# An antibody Fv against a Bacteroidales winged helix-turn-helix protein

## The starting interface

The starting design is an antibody Fv modelled against a largely helical face of a winged helix-turn-helix domain-containing protein from Bacteroidales. All structures and effects on binding described here are computed predictions, not laboratory measurements.

Target: MLKNDIGINAGVIWQILSEQEQLSLREIGELTNYKDVMIFYALGWLAREHKIKFLIREDITYVELVNSFNERYY

Starting design: VH: EVQLVQSGAEVKKPGASVKVSCKASGYTFTSYYLHWVRQAPGQGLEWIGGIVPRYNHAFYRRKFQGRVTMTADTSTSTVYMELSSLRSEDTAVYYCARLVSRRSKGAYWGQGTLVTVSS VL: DVQVTQSPSSLSASVGDRVTITCRSSESLVAPSGKNRLSWYLHKPGKAPQLLIYEASNRASGVPDRFSGSGSGTDFTLTISSLQPEDFATYYCQQGYRYPYTFGQGTKVEIK

Predicted complex (target, then binder):
């Protein structure tokens, strides 16, 4: 039950990121209306799949698409 | 060719709800967001919200949060927008649109649906 | 929210005139990919908005080459090199950088 929800939530976040390229954690919360714990579970899922990266600017955490071009470079 | 065809004009009383449909054709429905944008008489264009059809997941401009619901039916390639607790200032032409985005280098708009809210 | 502001609010022009409309954003519209998320629309009463320019400078399919866009970051310009009778309309810039998406207040181009 919870694991399936995490996978679905990861899909939603991924789709939103594929349009915006980069979002802060706050923006993800506003666009999804997910509870914080569910956001972090979903982001962990995406990070394990190598689909996102984290950036910190001015003490704000951003989530950005992993550039598949960079991955294919290898 | 990409087409977005909307339901017809509606006249409503204050406090009622309206549900406008938008049927998409000519592209893979689940691959692109659809958005709703309105224009009240004498006003500019105002974005209301968007929907991710694959997951039936919508997001709204804050001023509409709690009054608007967007849903997608992938079996009919149709998106719906329902606006409740209508007020006279909700009188507008409502458009569904596939807007420019990372995936889309074009924009495609429905023909618009006039919603009139009057006593 | 990201605000975009157009100038002028209206203008009068004759067929054949060069028309310039500006759009200023409250923050940079440059995505991580380097793309400027700024579009220009033409809108006539009773019709749906028509995309003219996407990503600040690319003409949309079927748009005549008299329409051009320029600018980057916060300052953008739409130019109509030689105004035609069908170009009398209201023009909007729209930022697609962050939700909520926002439109400029519009520039009405009227026949002199």
């Amino acid at each position: 039950m919870l694991k399936n929800d995490i996978g679905i939530n990861a899909g939603v976040i991924w789709q939103i990121l594929s349009e915006q390229e980069q979002l802060s954690l706050r923006e993800i919360g506003e666009l999804t209306n997910y509870k914080d714990v569910m956001i972090f579970y979903a982001l962990g899922w995406l990070a394990r799949e190598h689909k996102i990266k984290f950036l910190i600017r001015e003490d704000i955490t951003y989530v950005e698409l992993v550039n598949s071009f960079n991955e294919r470079y290898y | 060719e990409v087409q977005l065809v909307q339901s017809g004009a509606e006249v409503k009383k204050p406090g009622a709800s309206v549900k406008v449909s938008c049927k998409a054709s000519g592209y893979t429905f689940t691959s692109y967001y659809l958005h709703w944008v309105r224009q009240a008489p004498g006003q500019g264009l105002e974005w209301i919200g968007g929907i991710v059809p694959r997951y039936n997941h919508a997001f709204y401009r804050r001023k509409f949060q709690g009054r608007v619901t967007m849903t997608a039916d992938t079996s009919t390639s149709t998106v719906y927008m329902e606006l409740s607790s209508l007020r006279s200032e909700d009188t507008a032409v409502y458009y569904c649109a596939r807007l420019v985005s990372r995936r889309s280098k074009g924009a495609y708009w429905g023909q618009g649906t006039l919603v009139t809210v009057s006593s | 929210d990201v605000q975009v502001t157009q100038s002028p609010s209206s203008l009068s022009a004759s067929v054949g005139d060069r028309v310039t409309i500006t759009c200023r954003s409250s923050e940079s519209l440059v995505a991580p990919s380097g793309k400027n998320r700024l579009s220009w629309y033409l809108h006539k009463p009773g019709k749906a908005p028509q995309l003219l320019i996407y990503e600040a400078s690319n003409r949309a399919s079927g748009v005549p080459d008299r329409f051009s866009g320029s600018g980057s970051g916060t300052d953008f310009t739409l130019t109509i090199s030689s105004l035609q009778p069908e170009d009398f309309a209201t023009y909007y810039c729209q930022q697609g950088y962050r939700y909520p998406y926002t439109f400029g207040q519009g520039t009405k181009v009227e026949i002199k």

Binder residues are marked HC (heavy chain) or LC (light chain), and unmarked residues belong to the target. Numbering runs sequentially along each chain.

CDR-H2 lays HC Val52, HC Tyr55, HC His57 and HC Phe59 over an uncharged patch that includes Val12, Gln15 and Leu31. Nearby, HC Tyr33, CDR-H3, CDR-L1 and CDR-L3 surround an acidic stretch at the end of a helix: Glu19, Gln20 and Glu21. Each design adds script-chosen edits to the best design so far.

## The helix face and its acidic end

Carrying HC R103Q + LC S33E, the modelled complex appears less stable than the starting one. HC Arg103 only grazes the target, as does its replacement. LC Ser33 hydrogen-bonds to Glu21, whereas glutamate loses those bonds and puts one negative charge beside another. Repulsion is the likely cost, despite a new salt bridge from HC Arg102 to Glu21, though the edits are not tested separately.

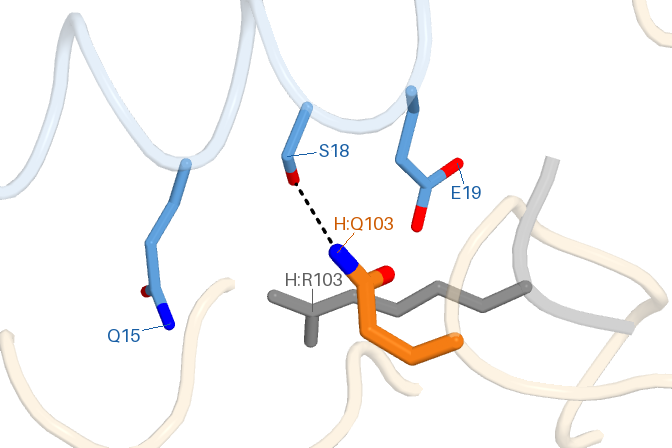
HC R103Q beside Gln15, Ser18 and Glu19, with the old side chain gray, the new one orange and target residues blue. Throughout, dashed lines are the polar contacts of just the one model drawn; only those that persist from model to model count as bonds in the text.

The binder is next altered by HC Y55D + LC S33T, and its predicted grip loosens. Threonine preserves the hydrogen bonds to Glu21, but where HC Tyr55 covers Gly11, Val12 and Gln15, aspartate reaches only Val12. A charge may suit that nonpolar spot poorly, although either edit could contribute.

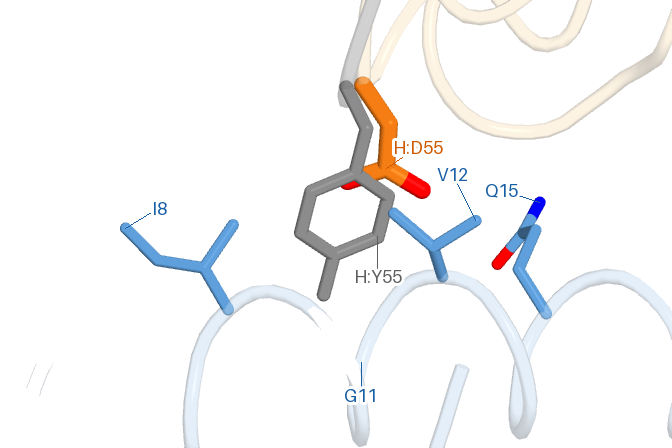
HC Y55D with Ile8, Gly11, Val12 and Gln15.

With HC Y55P, the predicted association seems to hold. Proline gives up Gly11 but still rests against Val12 and Gln15, so a small nonpolar ring apparently suffices in this setting. The starting design is retained.

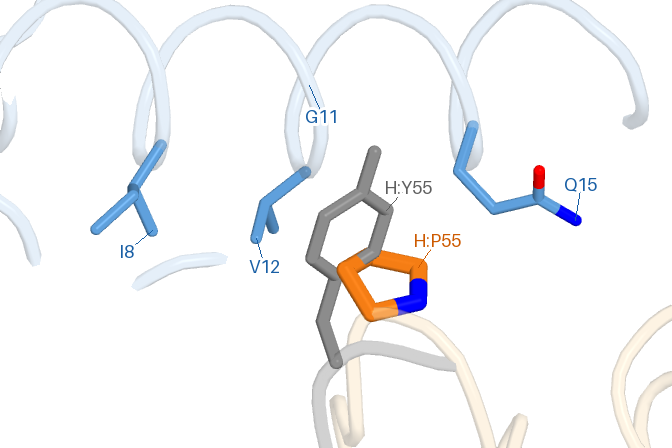
HC Y55P with Ile8, Gly11, Val12 and Gln15.

In predicted binding, the HC Y33R design outperforms the starting design. Arginine keeps tyrosine's hydrogen bonds to the backbone of Gln15 and Ile16 and still lies against Glu19. Salt bridges appear from LC Arg37 to Glu19 and from HC Arg102 to Glu21, while HC Ser101 loses its bond to Glu19. Positive charge plausibly suits this acidic neighbourhood, and the edit is carried forward.

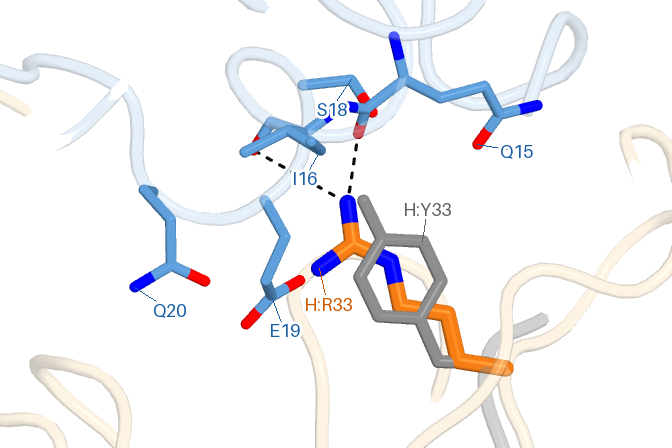
HC Y33R among Gln15, Ile16, Ser18, Glu19 and Gln20.

## The loops around Glu19 and Gln20

One would expect the LC G96R + LC Y101F design to bind more tightly than the best design so far. LC Gly96, with no side chain, scarcely reaches Glu19. Arginine forms a salt bridge to it and adds a hydrogen bond from its own backbone to Gln20. The ring at LC position 101 is marginal both before and after, which suggests arginine as the cause without isolating it. Both edits are kept.

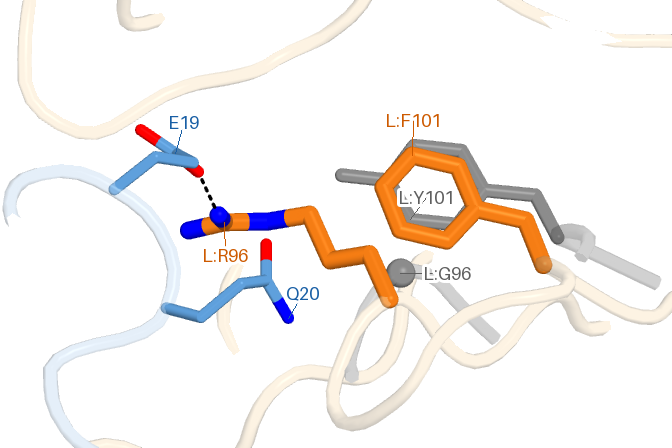
LC G96R + LC Y101F beside Glu19 and Gln20.

In the HC H57F + HC R102H design, the computed interaction is weakened. HC Phe57 spreads onto Ile16 and Tyr34 but cannot make histidine's hydrogen bond to the Leu31 backbone. HC His102 touches Ser18 and Arg72, giving up arginine's bond to the Ser18 backbone and its contacts with Glu19 and Glu21. Losses at either site could outweigh the added packing.

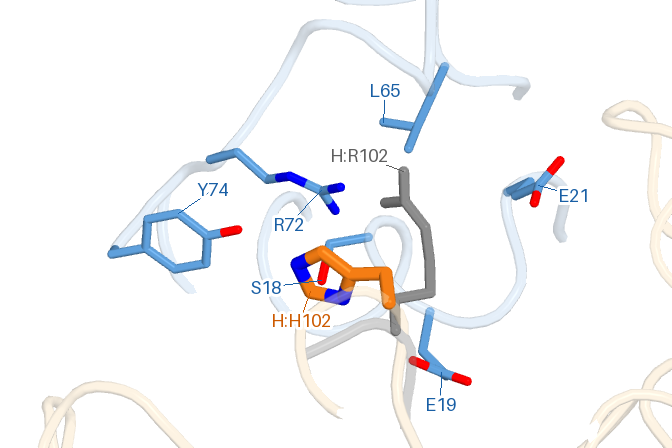
HC R102H with Ser18, Glu19, Glu21 and Arg72.

Carrying LC A31R, the modelled complex appears more stable than the best design so far. Alanine only brushes Glu21, while arginine lies along Gln20 and Glu21 and hydrogen-bonds to the backbone of Gln20 and Gln22. Its length and multiple donors seem to suit this exposed backbone. HC Phe59 also gains contact with Ile16, and the edit is carried forward.

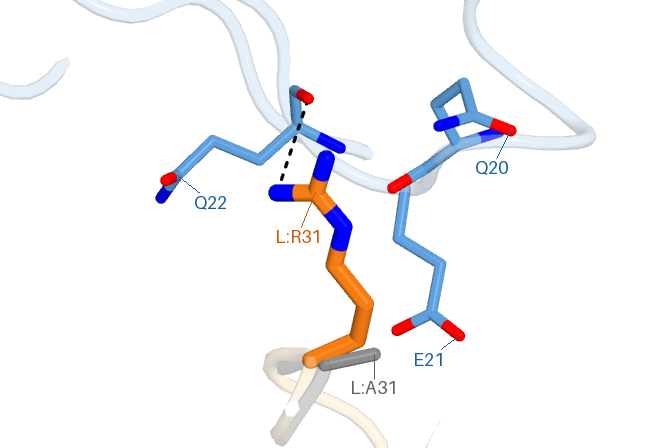
LC A31R beside Gln20, Glu21 and Gln22.

The HC S31K edit leaves the predicted grip as it was. Neither serine nor lysine makes lasting contact with the target, suggesting that positive charge does little without a partner in reach. The edit is not kept.

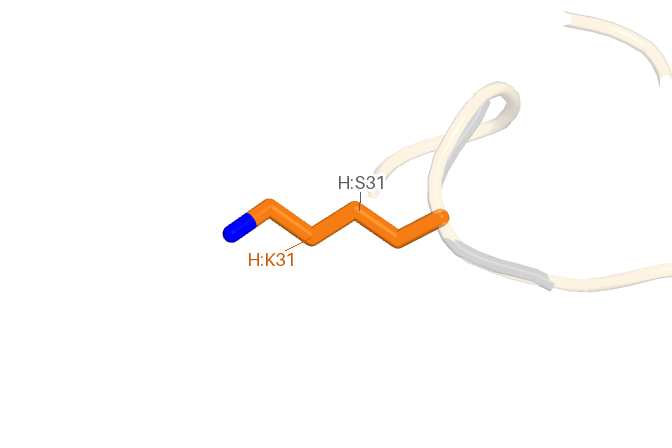
HC S31K, with no target residue close enough to be drawn.

## The CDR-H2 and CDR-L1 flanks

With HC H57Y + LC P32K, the predicted association deteriorates sharply. Beforehand, HC His57 touches Val12 and Thr32 and bonds to the Leu31 backbone, while LC Pro32 sits against Glu21, Gln22 and Glu64. The edited binder cannot be placed reliably, so no new contacts are available to explain the drop.

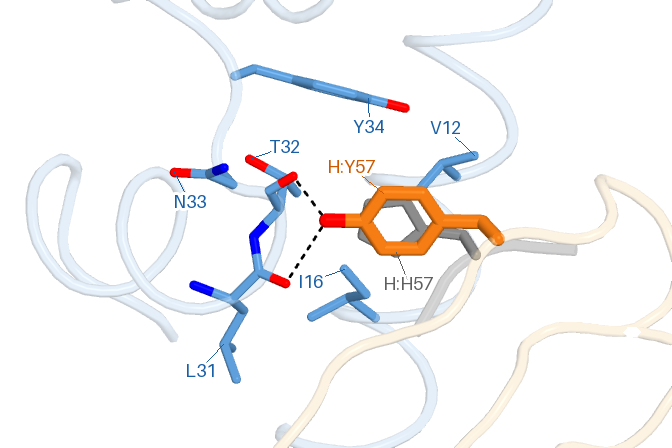
HC H57Y near Val12, Ile16, Leu31, Thr32 and Tyr34.

HC Y55P, now made on the best design so far, underperforms it in predicted binding. Here tyrosine covers Ile8, Gly11, Val12 and Gln15, and proline retains only Val12. The same edit is neutral in the starting design, where tyrosine covers less and proline also reaches Gln15, so its cost seems to depend on how much packing it removes.

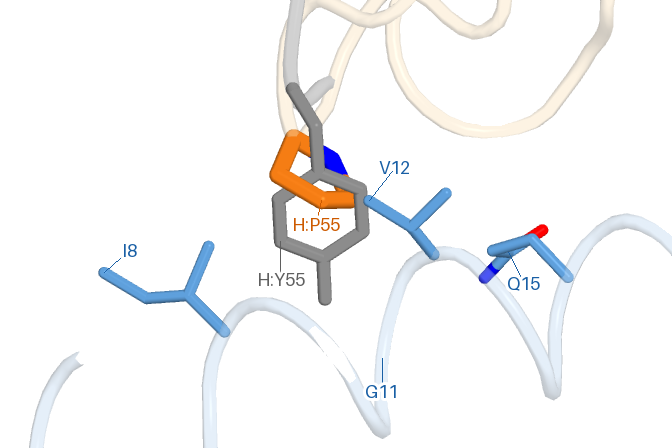
HC Y55P beside Ile8, Gly11, Val12 and Gln15.

One would expect the LC R31Q design to bind more weakly than the best design so far. Glutamine still bonds to the target backbone, at Glu19 and Gln20, but no longer at Gln22. The salt bridges from LC Arg37 to Glu21 and from LC Arg96 to Glu19 also disappear. A shorter, neutral donor apparently supports the surrounding network less well.

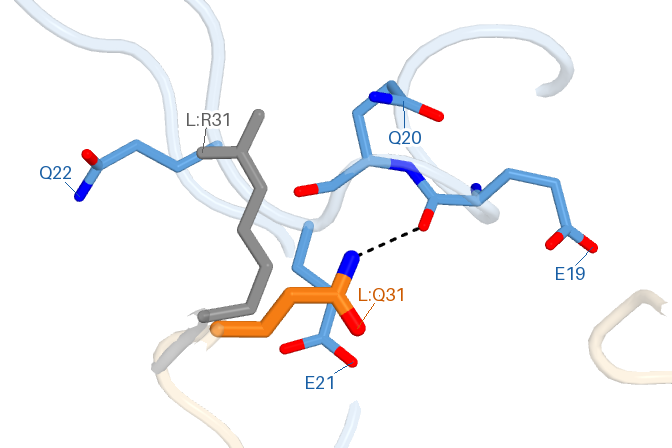
LC R31Q with Glu19, Gln20, Glu21 and Gln22.

## The target's C-terminal tail and the flanking loops

In the HC R103S design, the computed interaction is preserved. Arginine leans on Tyr74, and serine has no stable contact, so that packing appears dispensable. The edit is not adopted.

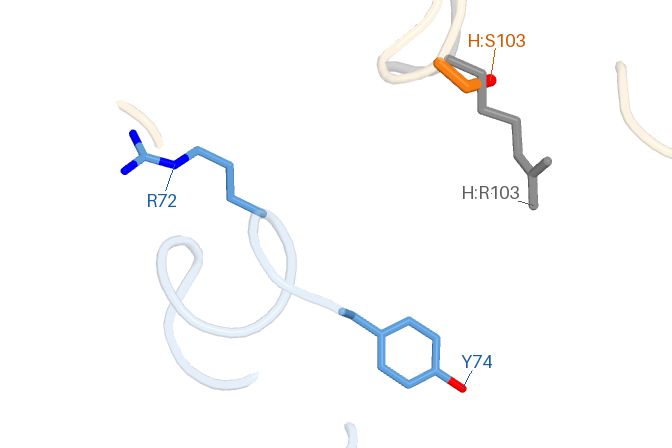
HC R103S near Arg72 and Tyr74.

Carrying HC H57Y + LC P32Y, the modelled complex appears far less stable than the best design so far. Again the binder has no reliable placement. Tyrosine may crowd the site of HC His57 near Leu31, or losing the rigid LC Pro32 may unsettle CDR-L1. Both designs with HC H57Y also replace that proline, so the causes cannot be separated.

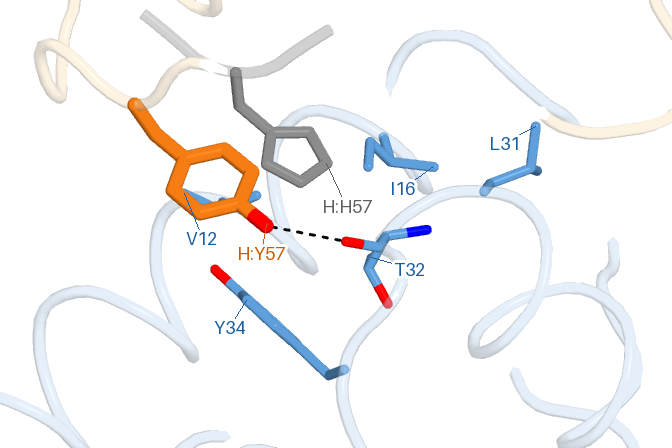
HC H57Y with Val12, Ile16, Leu31, Thr32 and Tyr34.

The predicted binding of the HC R54Y + HC R103H design parallels the best design so far. HC Arg54 only skims Gln15 and tyrosine finds no steady partner, while HC His103 keeps the contact with Tyr74. Both positions look peripheral, and neither edit is kept.

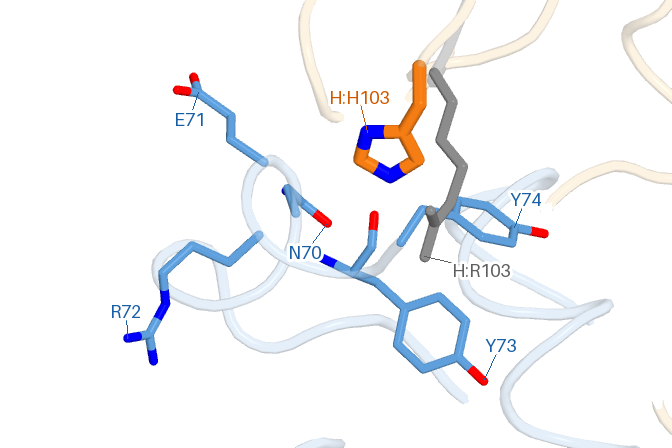
HC R103H beside the target segment from Asn70 to Tyr74.

## The acidic stretch and the Val12 patch

The binder is altered by LC R96G, and its predicted grip loosens. Restoring glycine removes the salt bridge to Glu19 and the backbone bond to Gln20, and HC Arg33 loses its own salt bridge to Glu19. Because LC Phe101 stays in place, this design isolates a contribution from LC Arg96, which is retained.

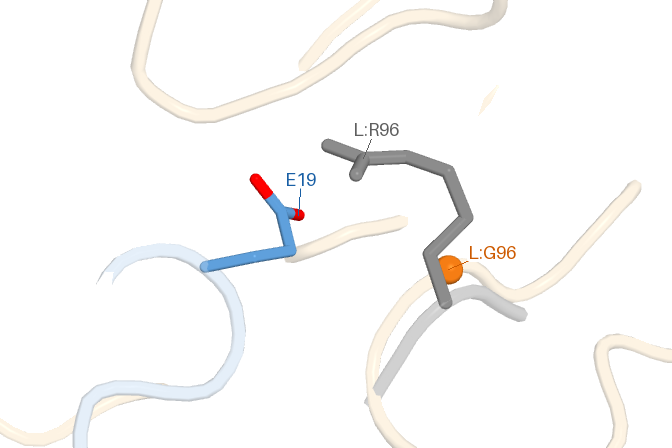
LC R96G beside Glu19.

With HC V52T + HC H57D, the predicted association seems to hold, although the binder shifts on the target. HC Thr52 touches Val12 as well as Gln15. HC Asp57 keeps Val12 and trades Thr32 and the Leu31 backbone for a hydrogen bond to Tyr34. Gains and losses may cancel, and the edits are not carried forward.

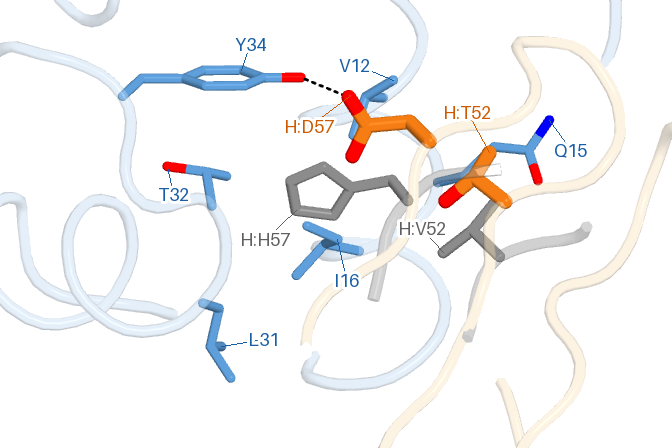
HC V52T + HC H57D with Val12, Gln15, Leu31, Thr32 and Tyr34.

One would expect the LC S33Y design to bind more weakly than the best design so far. Serine's hydrogen bonds to Glu21 give way to tyrosine's bonding and packing with Glu64. The binder moves, and despite new contacts elsewhere, HC Arg33 loses its salt bridge to Glu19. The ring is probably too large for the original arrangement.

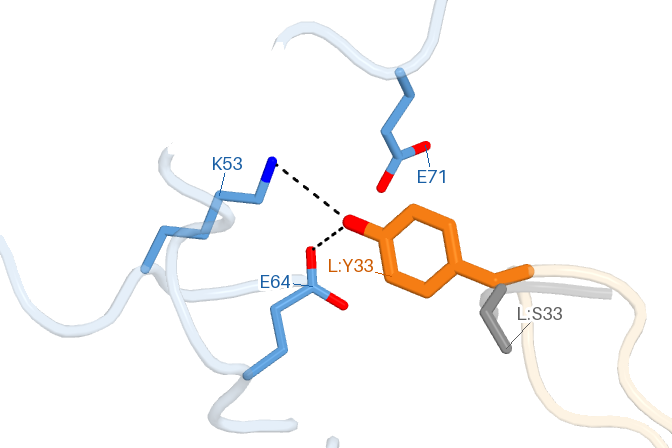
LC S33Y with Lys53, Glu64 and Glu71, the old binder laid onto the new pose.

## The resulting interface

The best design overall carries HC Y33R + LC A31R + LC G96R + LC Y101F. It is predicted to bind far better than the starting design, and its interface is modelled with confidence.

Final design: VH: EVQLVQSGAEVKKPGASVKVSCKASGYTFTSYRLHWVRQAPGQGLEWIGGIVPRYNHAFYRRKFQGRVTMTADTSTSTVYMELSSLRSEDTAVYYCARLVSRRSKGAYWGQGTLVTVSS VL: DVQVTQSPSSLSASVGDRVTITCRSSESLVRPSGKNRLSWYLHKPGKAPQLLIYEASNRASGVPDRFSGSGSGTDFTLTISSLQPEDFATYYCQQRYRYPFTFGQGTKVEIK

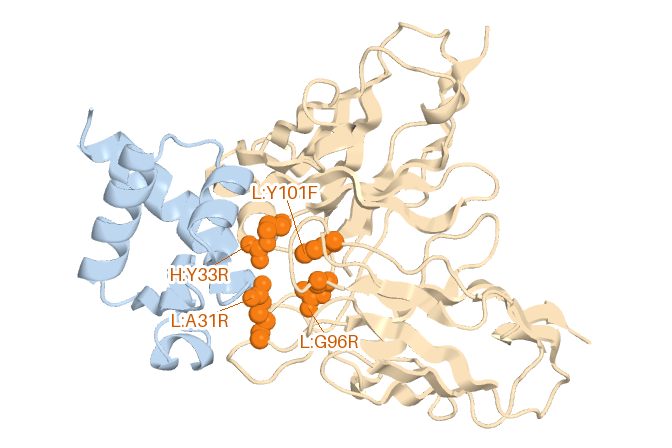
The final complex, with the target pale blue, the binder pale orange and side chains that differ from the start as orange spheres.

The predictions favor long, positively charged hydrogen-bond donors around the stretch from Glu19 to Gln22. HC Arg33, LC Arg37 and LC Arg96 converge on Glu19, while LC Arg31 and HC Arg102 engage the nearby backbone. LC position 33 appears to need a small polar side chain, such as serine, facing Glu21. On the Val12 patch, they favor broad packing from tyrosine at HC position 55. HC position 57 accepts a compact hydrogen-bonding residue: histidine, or aspartate together with HC Thr52.

They disfavor shortening LC Arg31 or LC Arg96, placing bulk or probably negative charge at LC position 33, and combining HC Tyr57 with loss of LC Pro32. The edits tried at HC positions 31, 54 and 103 bring no predicted gain, so positive charge appears most useful where it can reach the target's acidic side chains or exposed backbone.